A glutamate interrupted a helical stretch rich in leucine and aromatic residues, placing a negative charge at the edge of an otherwise oily surface. It belonged to the target, a YcxB-like protein domain-containing protein from Pseudoalteromonas, whose binding site continued across a basic loop and onto nearby strands.

The target sequence was: MNYHTSYILDKDYYHESFEQSLPFSHRRQFKYPLVLLLVGLALFSMFKLQNNYLGYFLFALAILEVVAYKYQQPWWVARQRLTRAAGNEVTLRVDEQGISTEINAQKKQYSWPQIKEVLSTQKGIIIVTDKGARHYFPARVLNEEVIAFIFDKNKAT

The starting design, a minibinder of 72 residues, was: DNPEEREKRIDATLETLDEIIVTYWLKAVAASAQGDKKAVLENMKKAFEFTVIKYAIKLHNPPVYVGPEDNQ

The two are predicted to dock like this:
């Protein structure tokens, strides 16, 4: 197998990358038990303890948690778009030796033993290296044969 | 430095901060039930201070899921 393709690290790529990695990231999950606790303490403070000041403050914290969850994705995407790589074209190559990427003549090579795990997502794949770095490749720039080859090489290693 | 181990340490720190913050909120509610207005404000102040620390950590350490290049 000797496959190559390219794509651009644009805003849509970073949004897709965030969304497709969400099930695999504990920190990005919504902490609804904390929000329920804050609301419960707020209501208890207002109605049982007659302390509206404490109750309003606890409600504000519950709202803060929801807002922080809602805006985590736009914040993350904005930070990625400030990196040197953002907006550039990535050349992706998959062969018998491994996976390599090139941006602005800077090349990164990952041999198959250096790839710890390959995660399947709805719209692509995530490669986890032996050092724990995670890289997202959209299925729209791959094909079924290449994806099967990548999984077969990871399984053999 | 292993990015996966760094992410785990950050997650553990944030969980510990949440536990500390909840503890101070529970102490503020208990103080309110006892009518101790000074203790309510002291515990709310502590909860707020740890909340600021929590969000400072979250903003400086966005989750690391990047494209196939590059960040050294």
């Amino acid at each position: 197998m000797n496959y190559h393709t390219s794509y651009i690290l644009d805003k849509d790529y970073y949004h897709e990358s965030f969304e497709q990695s969400l099930p695999f990231s504990h920190r990005r999950q919504f902490k609804y038990p904390l929000v329920l606790l804050l609301v419960g303490l707020a209501l208890f403070s207002m109605f049982k303890l007659q302390n509206n000041y404490l109750g309003y403050f606890l409600f504000a914290l519950a709202i803060l948690e929801v807002v922080a969850y809602k805006y985590q994705q736009p914040w993350w995407v904005a930070r990625q778009r400030l990196t040197r790589a953002a907006g550039n074209e990535v050349t992706l190559r998959v062969d018998e030796q491994g996976i390599s990427t090139e941006i602005n003549a800077q090349k990164k090579q990952y041999s198959w033993p250096q790839i710890k795990e390959v995660l399947s997502t709805q719209k692509g794949i995530i490669i986890v290296t032996d050092k724990g770095a995670r890289h997202y490749f959209p299925a729209r720039v791959l094909n079924e044969e290449v994806i099967a080859f990548i999984f077969d090489k990871n399984k053999a290693t | 430095d292993n990015p996966e181990e760094r992410e785990k340490r950050i997650d553990a720190t944030l969980e510990t901060l949440d536990e500390i913050i909840v503890t101070y909120w529970l102490k503020a509610v208990a103080a309110s039930a006892q009518g101790d207005k000074k203790a309510v404000l002291e515990n709310m102040k502590k909860a707020f201070e740890f909340t600021v620390i929590k969000y400072a950590i979250k903003l400086h350490n966005p989750p690391v899921y990047v494209g196939p290049e590059d960040n050294q």

Every structure and binding outcome described here was computed rather than measured. In the starting model, the binder's two helices covered the oily surface around target F57, and binder K54 paired with the glutamate, target E65. Acidic residues of the first helix met target R27 and K31, while the binder's tail reached toward target H135. Each candidate carried one edit to the baseline, the best design up to that point.

The first candidate carried H60→A in the second helix, where the histidine had no steady hold on the target. Where this edit was made, predicted affinity was preserved, and the baseline stood. The alanine only grazed target R79, suggesting that neither side chain contributed much.

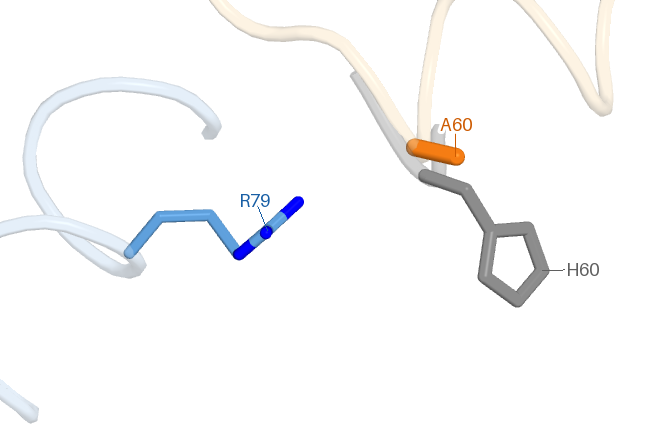
H60→A is shown beside target R79, with the old side chain gray, the new one orange and the target's residues blue. Dashes in these pictures mark polar contacts in a single prediction; the text goes by what most predictions agree on, which may be fewer bonds.

V22→M lengthened a first-helix side chain that rested on target L37. In the modelled complex, this was an affinity-neutral change and was not kept. Methionine reached both L37 and L38 of the target, but binder V29 lost contact with target L41, so gain and loss may have cancelled.

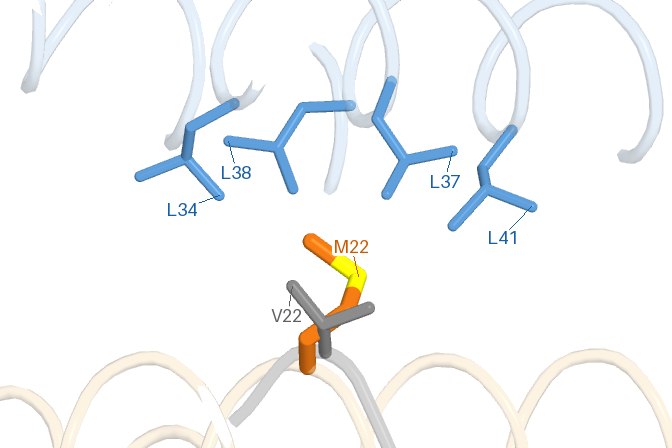
V22→M is shown with target L34, L37, L38 and L41.

In the tail, V66→I enlarged a valine that brushed several target residues, including W76, R134 and H135. After the edit, the binder showed parity with the baseline in predicted affinity. Isoleucine settled against target R134, apparently too small a gain to matter, and valine stayed.

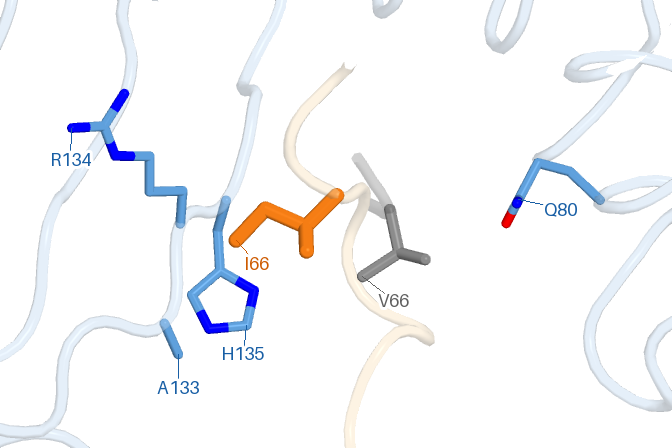
V66→I is shown with target Q80, A133, R134 and H135.

E4→L replaced a glutamate, early in the first helix, that formed a salt bridge with target K116. With this edit, computed affinity held level, and the baseline was retained. Leucine scarcely reached target H26, and the pose shifted, bringing binder V64 against target F18 and W76. New tail contacts may have made up for the missing bridge.

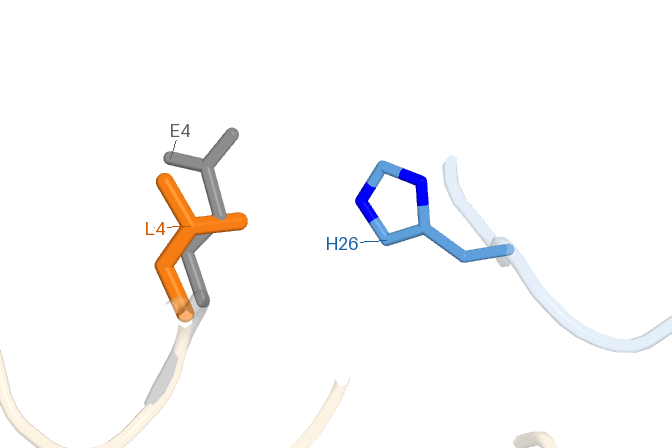
E4→L is shown near target H26, with the old binder laid onto the new pose.

W25→L shrank the first-helix residue that lay across target L54, F57, L58 and L61. For the complex, this was predicted to be an affinity-enhancing change, and the candidate became the baseline. Leucine kept target F57, L58 and L61, while binder F48 came to rest on target F57 and binder K58 paired with target E65. Binder D18 also no longer sat close to the like charge of that glutamate. The bulky indole had plausibly kept the helices from seating well.

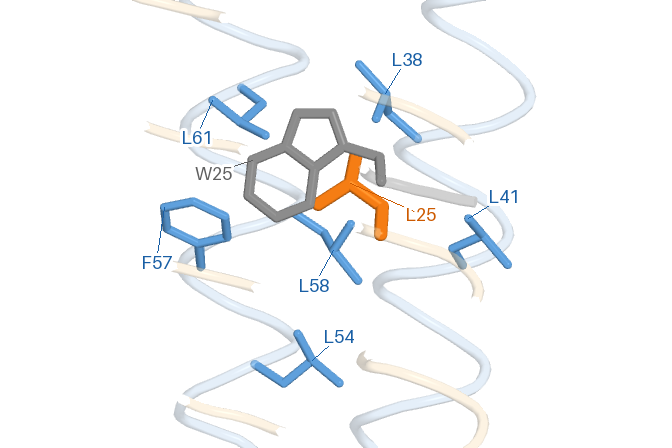
W25→L is shown among target L38, L41, L54, F57, L58 and L61.

E7→D shortened a first-helix glutamate that had no lasting target contact in this baseline. Afterward, the binder's expected affinity matched the baseline's, and the edit was dropped. Aspartate kept the charge and merely skimmed target H26, which probably left little changed.

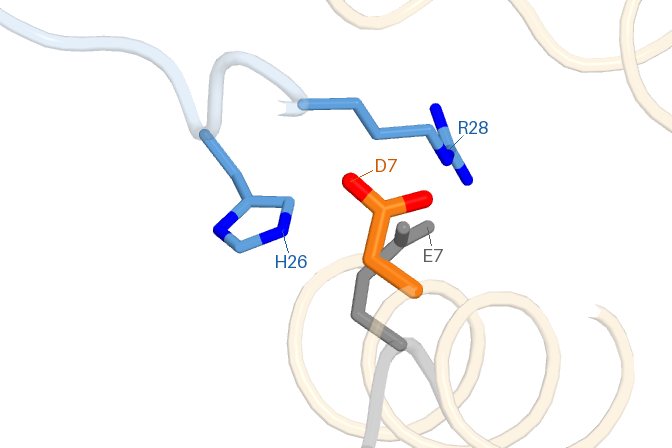
E7→D is shown with target H26 and R28.

D70→Y put an aromatic ring near the end of the tail, where aspartate leaned on target K108. Where this edit was made, modelled affinity was unchanged, as was the baseline. Tyrosine found no stable partner, although binder V66 gained contact with target W76. The aspartate's contact seemed dispensable.

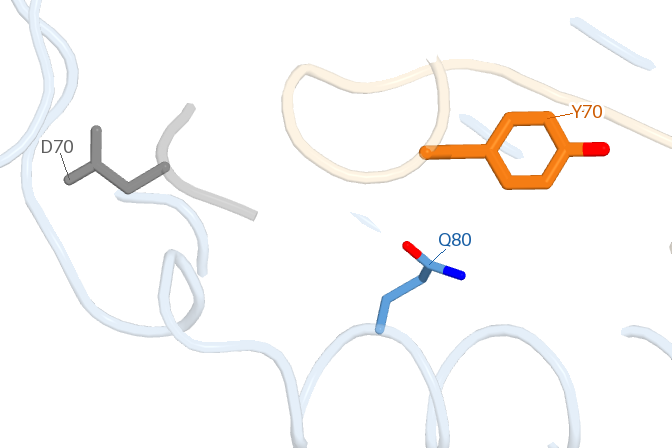
D70→Y is shown with target Q80, with the old binder laid onto the new pose.

Next door, E69→P replaced a glutamate that lightly touched target L9. The prediction made this an affinity-neutral change, and it was set aside. Proline lay against target T101, and binder G67 gained a backbone hydrogen bond to target H135. These added contacts did not explain the level result.

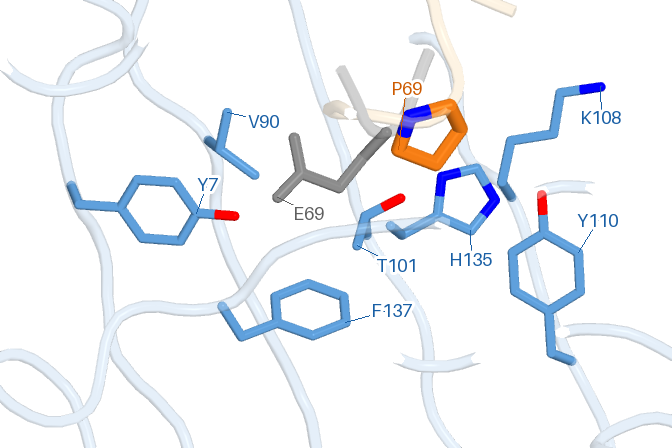
E69→P is shown with target Y7, V90, T101, K108, Y110, H135 and F137.

L59→M altered a second-helix leucine that pressed on target W75 and made a backbone hydrogen bond to target R79. After the edit, computed affinity was on a par with the baseline, which kept its leucine. Methionine made only glancing contact with both partners, implying that a close fit here was not essential.

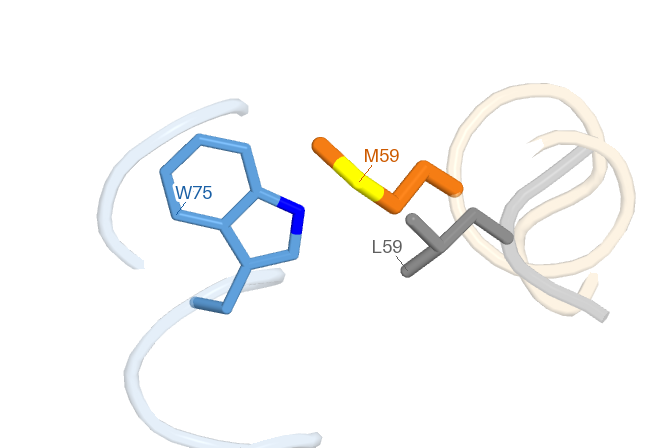
L59→M is shown beside target W75.

D70→I offered a branched hydrophobic side chain in place of the tail aspartate lying against target K108. With it, predicted affinity stayed level, and the edit was not adopted. Isoleucine brushed target T101 and K108, and binder P68 gained a backbone hydrogen bond to target H135. As with tyrosine, the position appeared indifferent to side-chain chemistry.

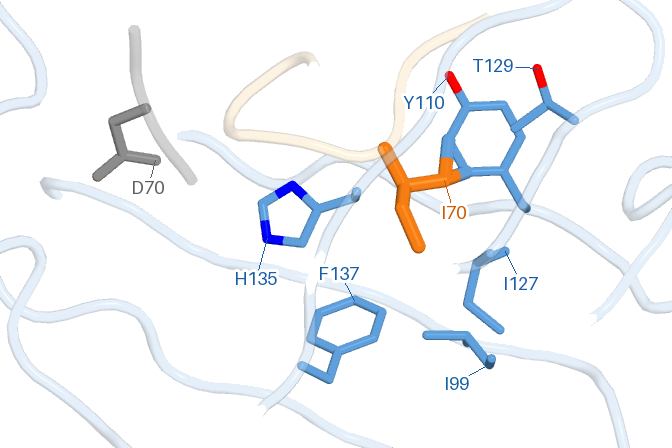
D70→I is shown with target I99, Y110, I127, T129, H135 and F137, with the old binder laid onto the new pose.

V29→A trimmed a first-helix valine that sat on target F44. In the computed complex, the change was neutral for affinity, and valine remained. Alanine only grazed target L41, L49 and L54, and binder A33 lost target L49. Binder A28 met target L54, however, perhaps in compensation.

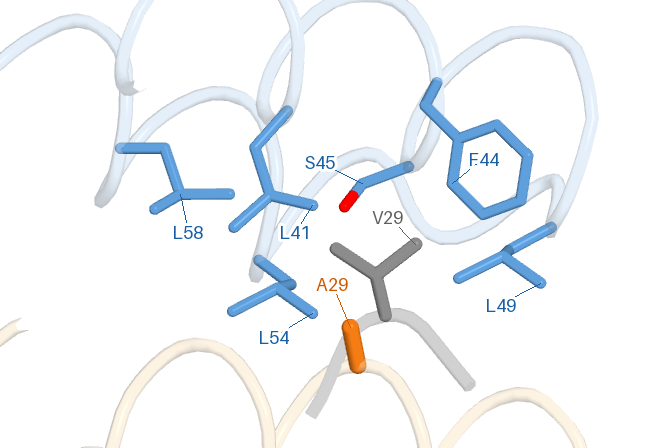
V29→A is shown among target L41, F44, S45, L49, L54 and L58.

G67→Y added a large side chain to a tail glycine whose backbone was hydrogen-bonded to that of target R134. After this edit, the binder showed predicted parity with the baseline, and glycine stayed. Tyrosine lost the bond and touched target R134 and H135 only lightly. The contacts left unclear why that carried no cost.

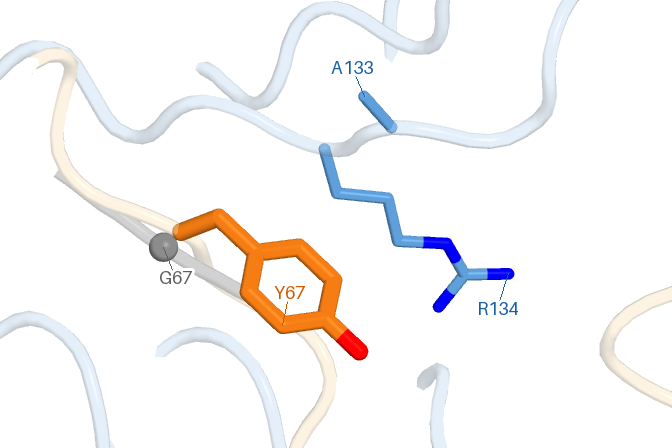
G67→Y is shown with target A133 and R134.

Y55→N removed a second-helix ring that covered target L64 and A68 and hydrogen-bonded to target E65. Where this edit was made, predicted affinity climbed, and it joined W25→L in the baseline. Asparagine hardly reached target L64 and A68, so its own contacts did not account for the gain. Elsewhere, binder D11 bonded to the backbone of target R28, and binder P63 and V64 met target L22 and S21, respectively. Losing the ring may have let the first helix and tail fit more closely.

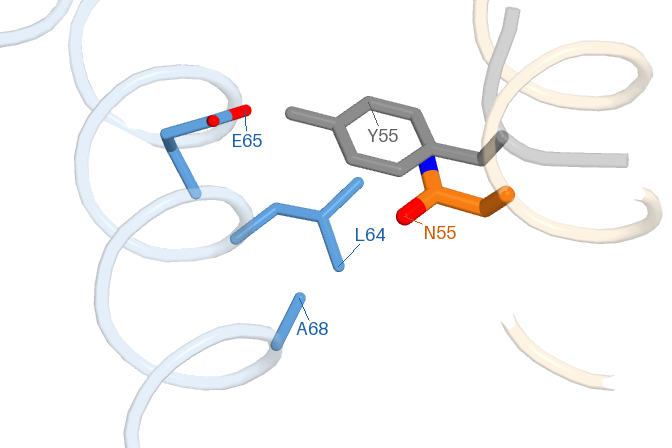
Y55→N is shown with target L64, E65 and A68.

L25→I moved the branch point of the first-helix leucine lying on target F57, L58 and L61. For the modelled complex, this was an affinity-neutral change, and leucine was retained. Isoleucine kept target L58 and L61, while binder A47 picked up target F57. Either medium-sized aliphatic residue seemed to suit this patch.

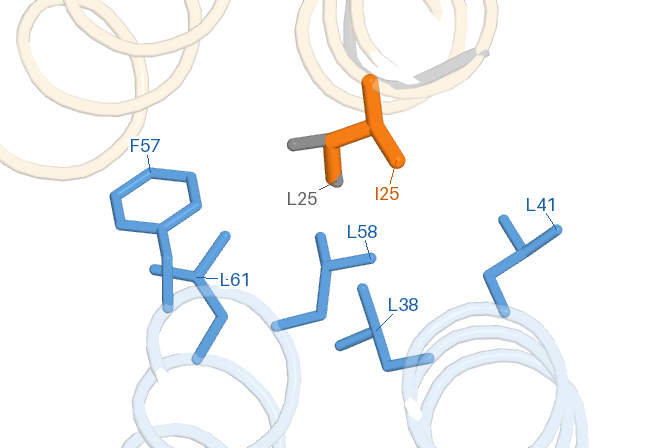
L25→I is shown among target L38, L41, F57, L58 and L61.

K8→Q took the charge from a first-helix residue in faint contact with target H26. After the edit, expected affinity equalled that of the baseline, which stood. Glutamine lay more fully against that histidine, but binder D11 lost its bond to the backbone of target R28, possibly an even trade.

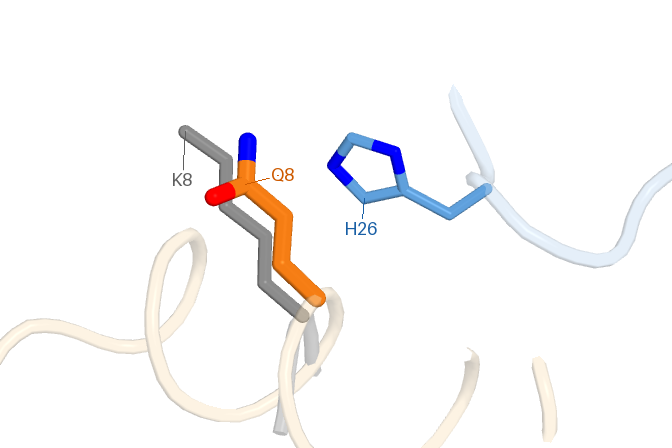
K8→Q is shown beside target H26.

A33→V enlarged a first-helix alanine that touched target L49. With this edit, computed affinity was maintained, and the baseline did not change. Valine met the same leucine, so the extra bulk probably found little new surface to cover.

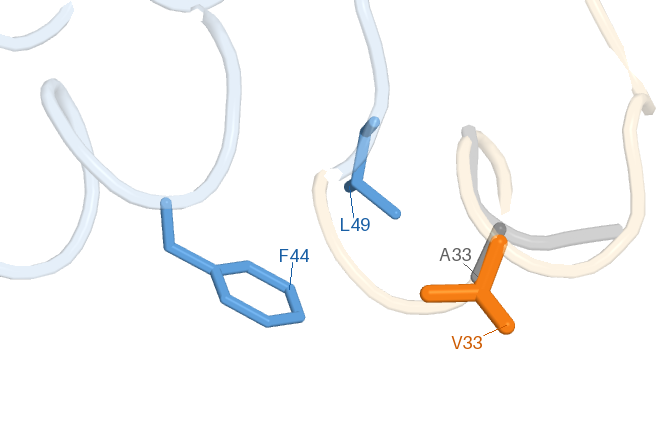
A33→V is shown with target F44 and L49.

G67→Y was then made on the baseline containing N55, where the glycine had backbone hydrogen bonds to both R134 and H135 of the target. After the edit, the binder showed a predicted loss in affinity, and glycine was kept. Tyrosine retained the backbone bond to target R134 and added packing and another hydrogen bond there, but the bond to target H135 disappeared. The first helix also traded contacts, with binder P3 and E4 leaving target G132 and H26. A ring tolerated earlier may have been harder to accommodate once the tail was more closely seated.

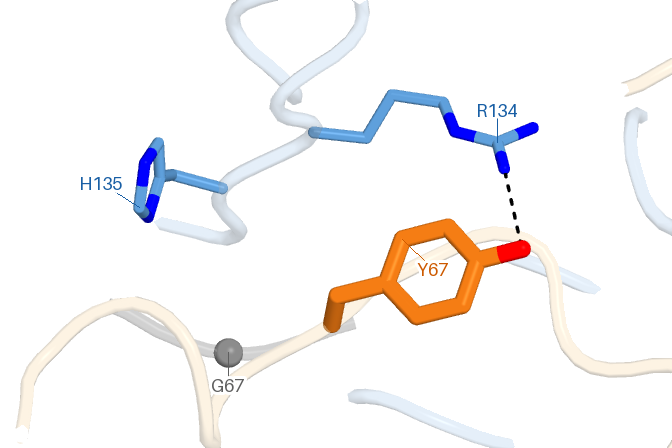
G67→Y is shown with target R134 and H135.

V64→P replaced a tail valine nestled among target F18, S21, L22 and W76. In the modelled complex, this was an affinity-reducing change, and it was discarded. Proline made a backbone hydrogen bond to target R28 but gave up the valine's packing, and binder P62 lost target W76. Its constrained backbone likely steered the tail away from this largely hydrophobic patch.

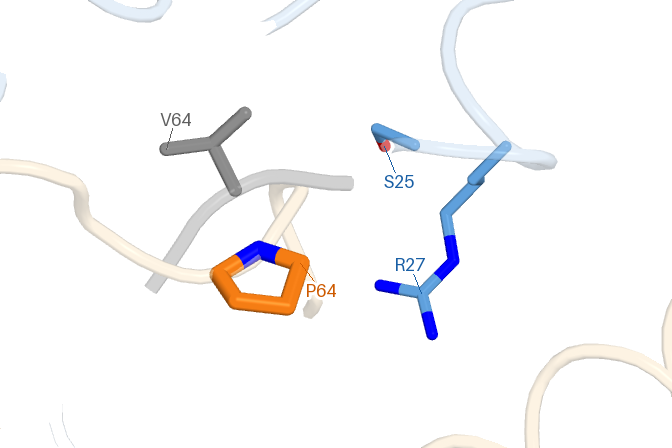
V64→P is shown with target S25 and R27, with the old binder laid onto the new pose.

The best design overall combined W25→L and Y55→N. It ranked far above the start in predicted binding, and its interface was modelled with confidence.

Its sequence was: DNPEEREKRIDATLETLDEIIVTYLLKAVAASAQGDKKAVLENMKKAFEFTVIKNAIKLHNPPVYVGPEDNQ

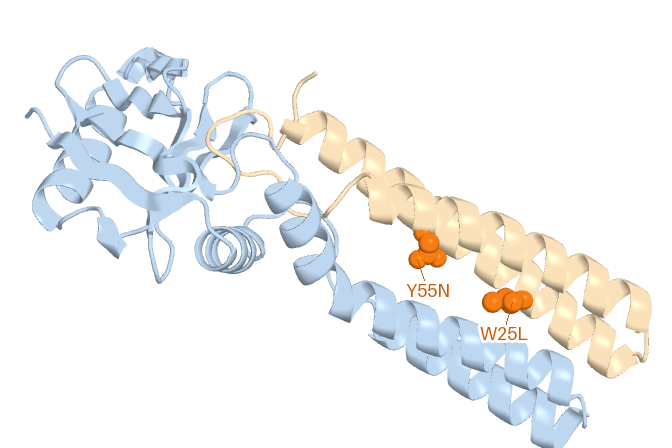
The whole final complex is shown with the target pale blue, the binder pale orange and the side chains changed by W25→L and Y55→N as orange spheres.

Taken together, the predictions favored a binder that covered the target's oily helices without crowding them. Binder position 25 was best served by leucine or isoleucine against target L58 and L61, supported by binder V22, L26, M44 and F48. Complementary charges bordered this core: binder K54 and K58 faced target E65, and acidic residues of the first helix faced target R27, R28 and K31. Most of these supporting contacts were seen in the models but never tested by an edit.

In the tail, the predictions favored valine at position 64, against target F18, L22 and W76, and glycine at 67, bonded through its backbone to target R134 and H135. They disfavored tryptophan at 25, tyrosine rather than the smaller asparagine at 55, proline at 64 and, once N55 was present, tyrosine at 67. Added hydrophobic character at binder positions 4, 22, 33, 66 and 70 brought no predicted benefit.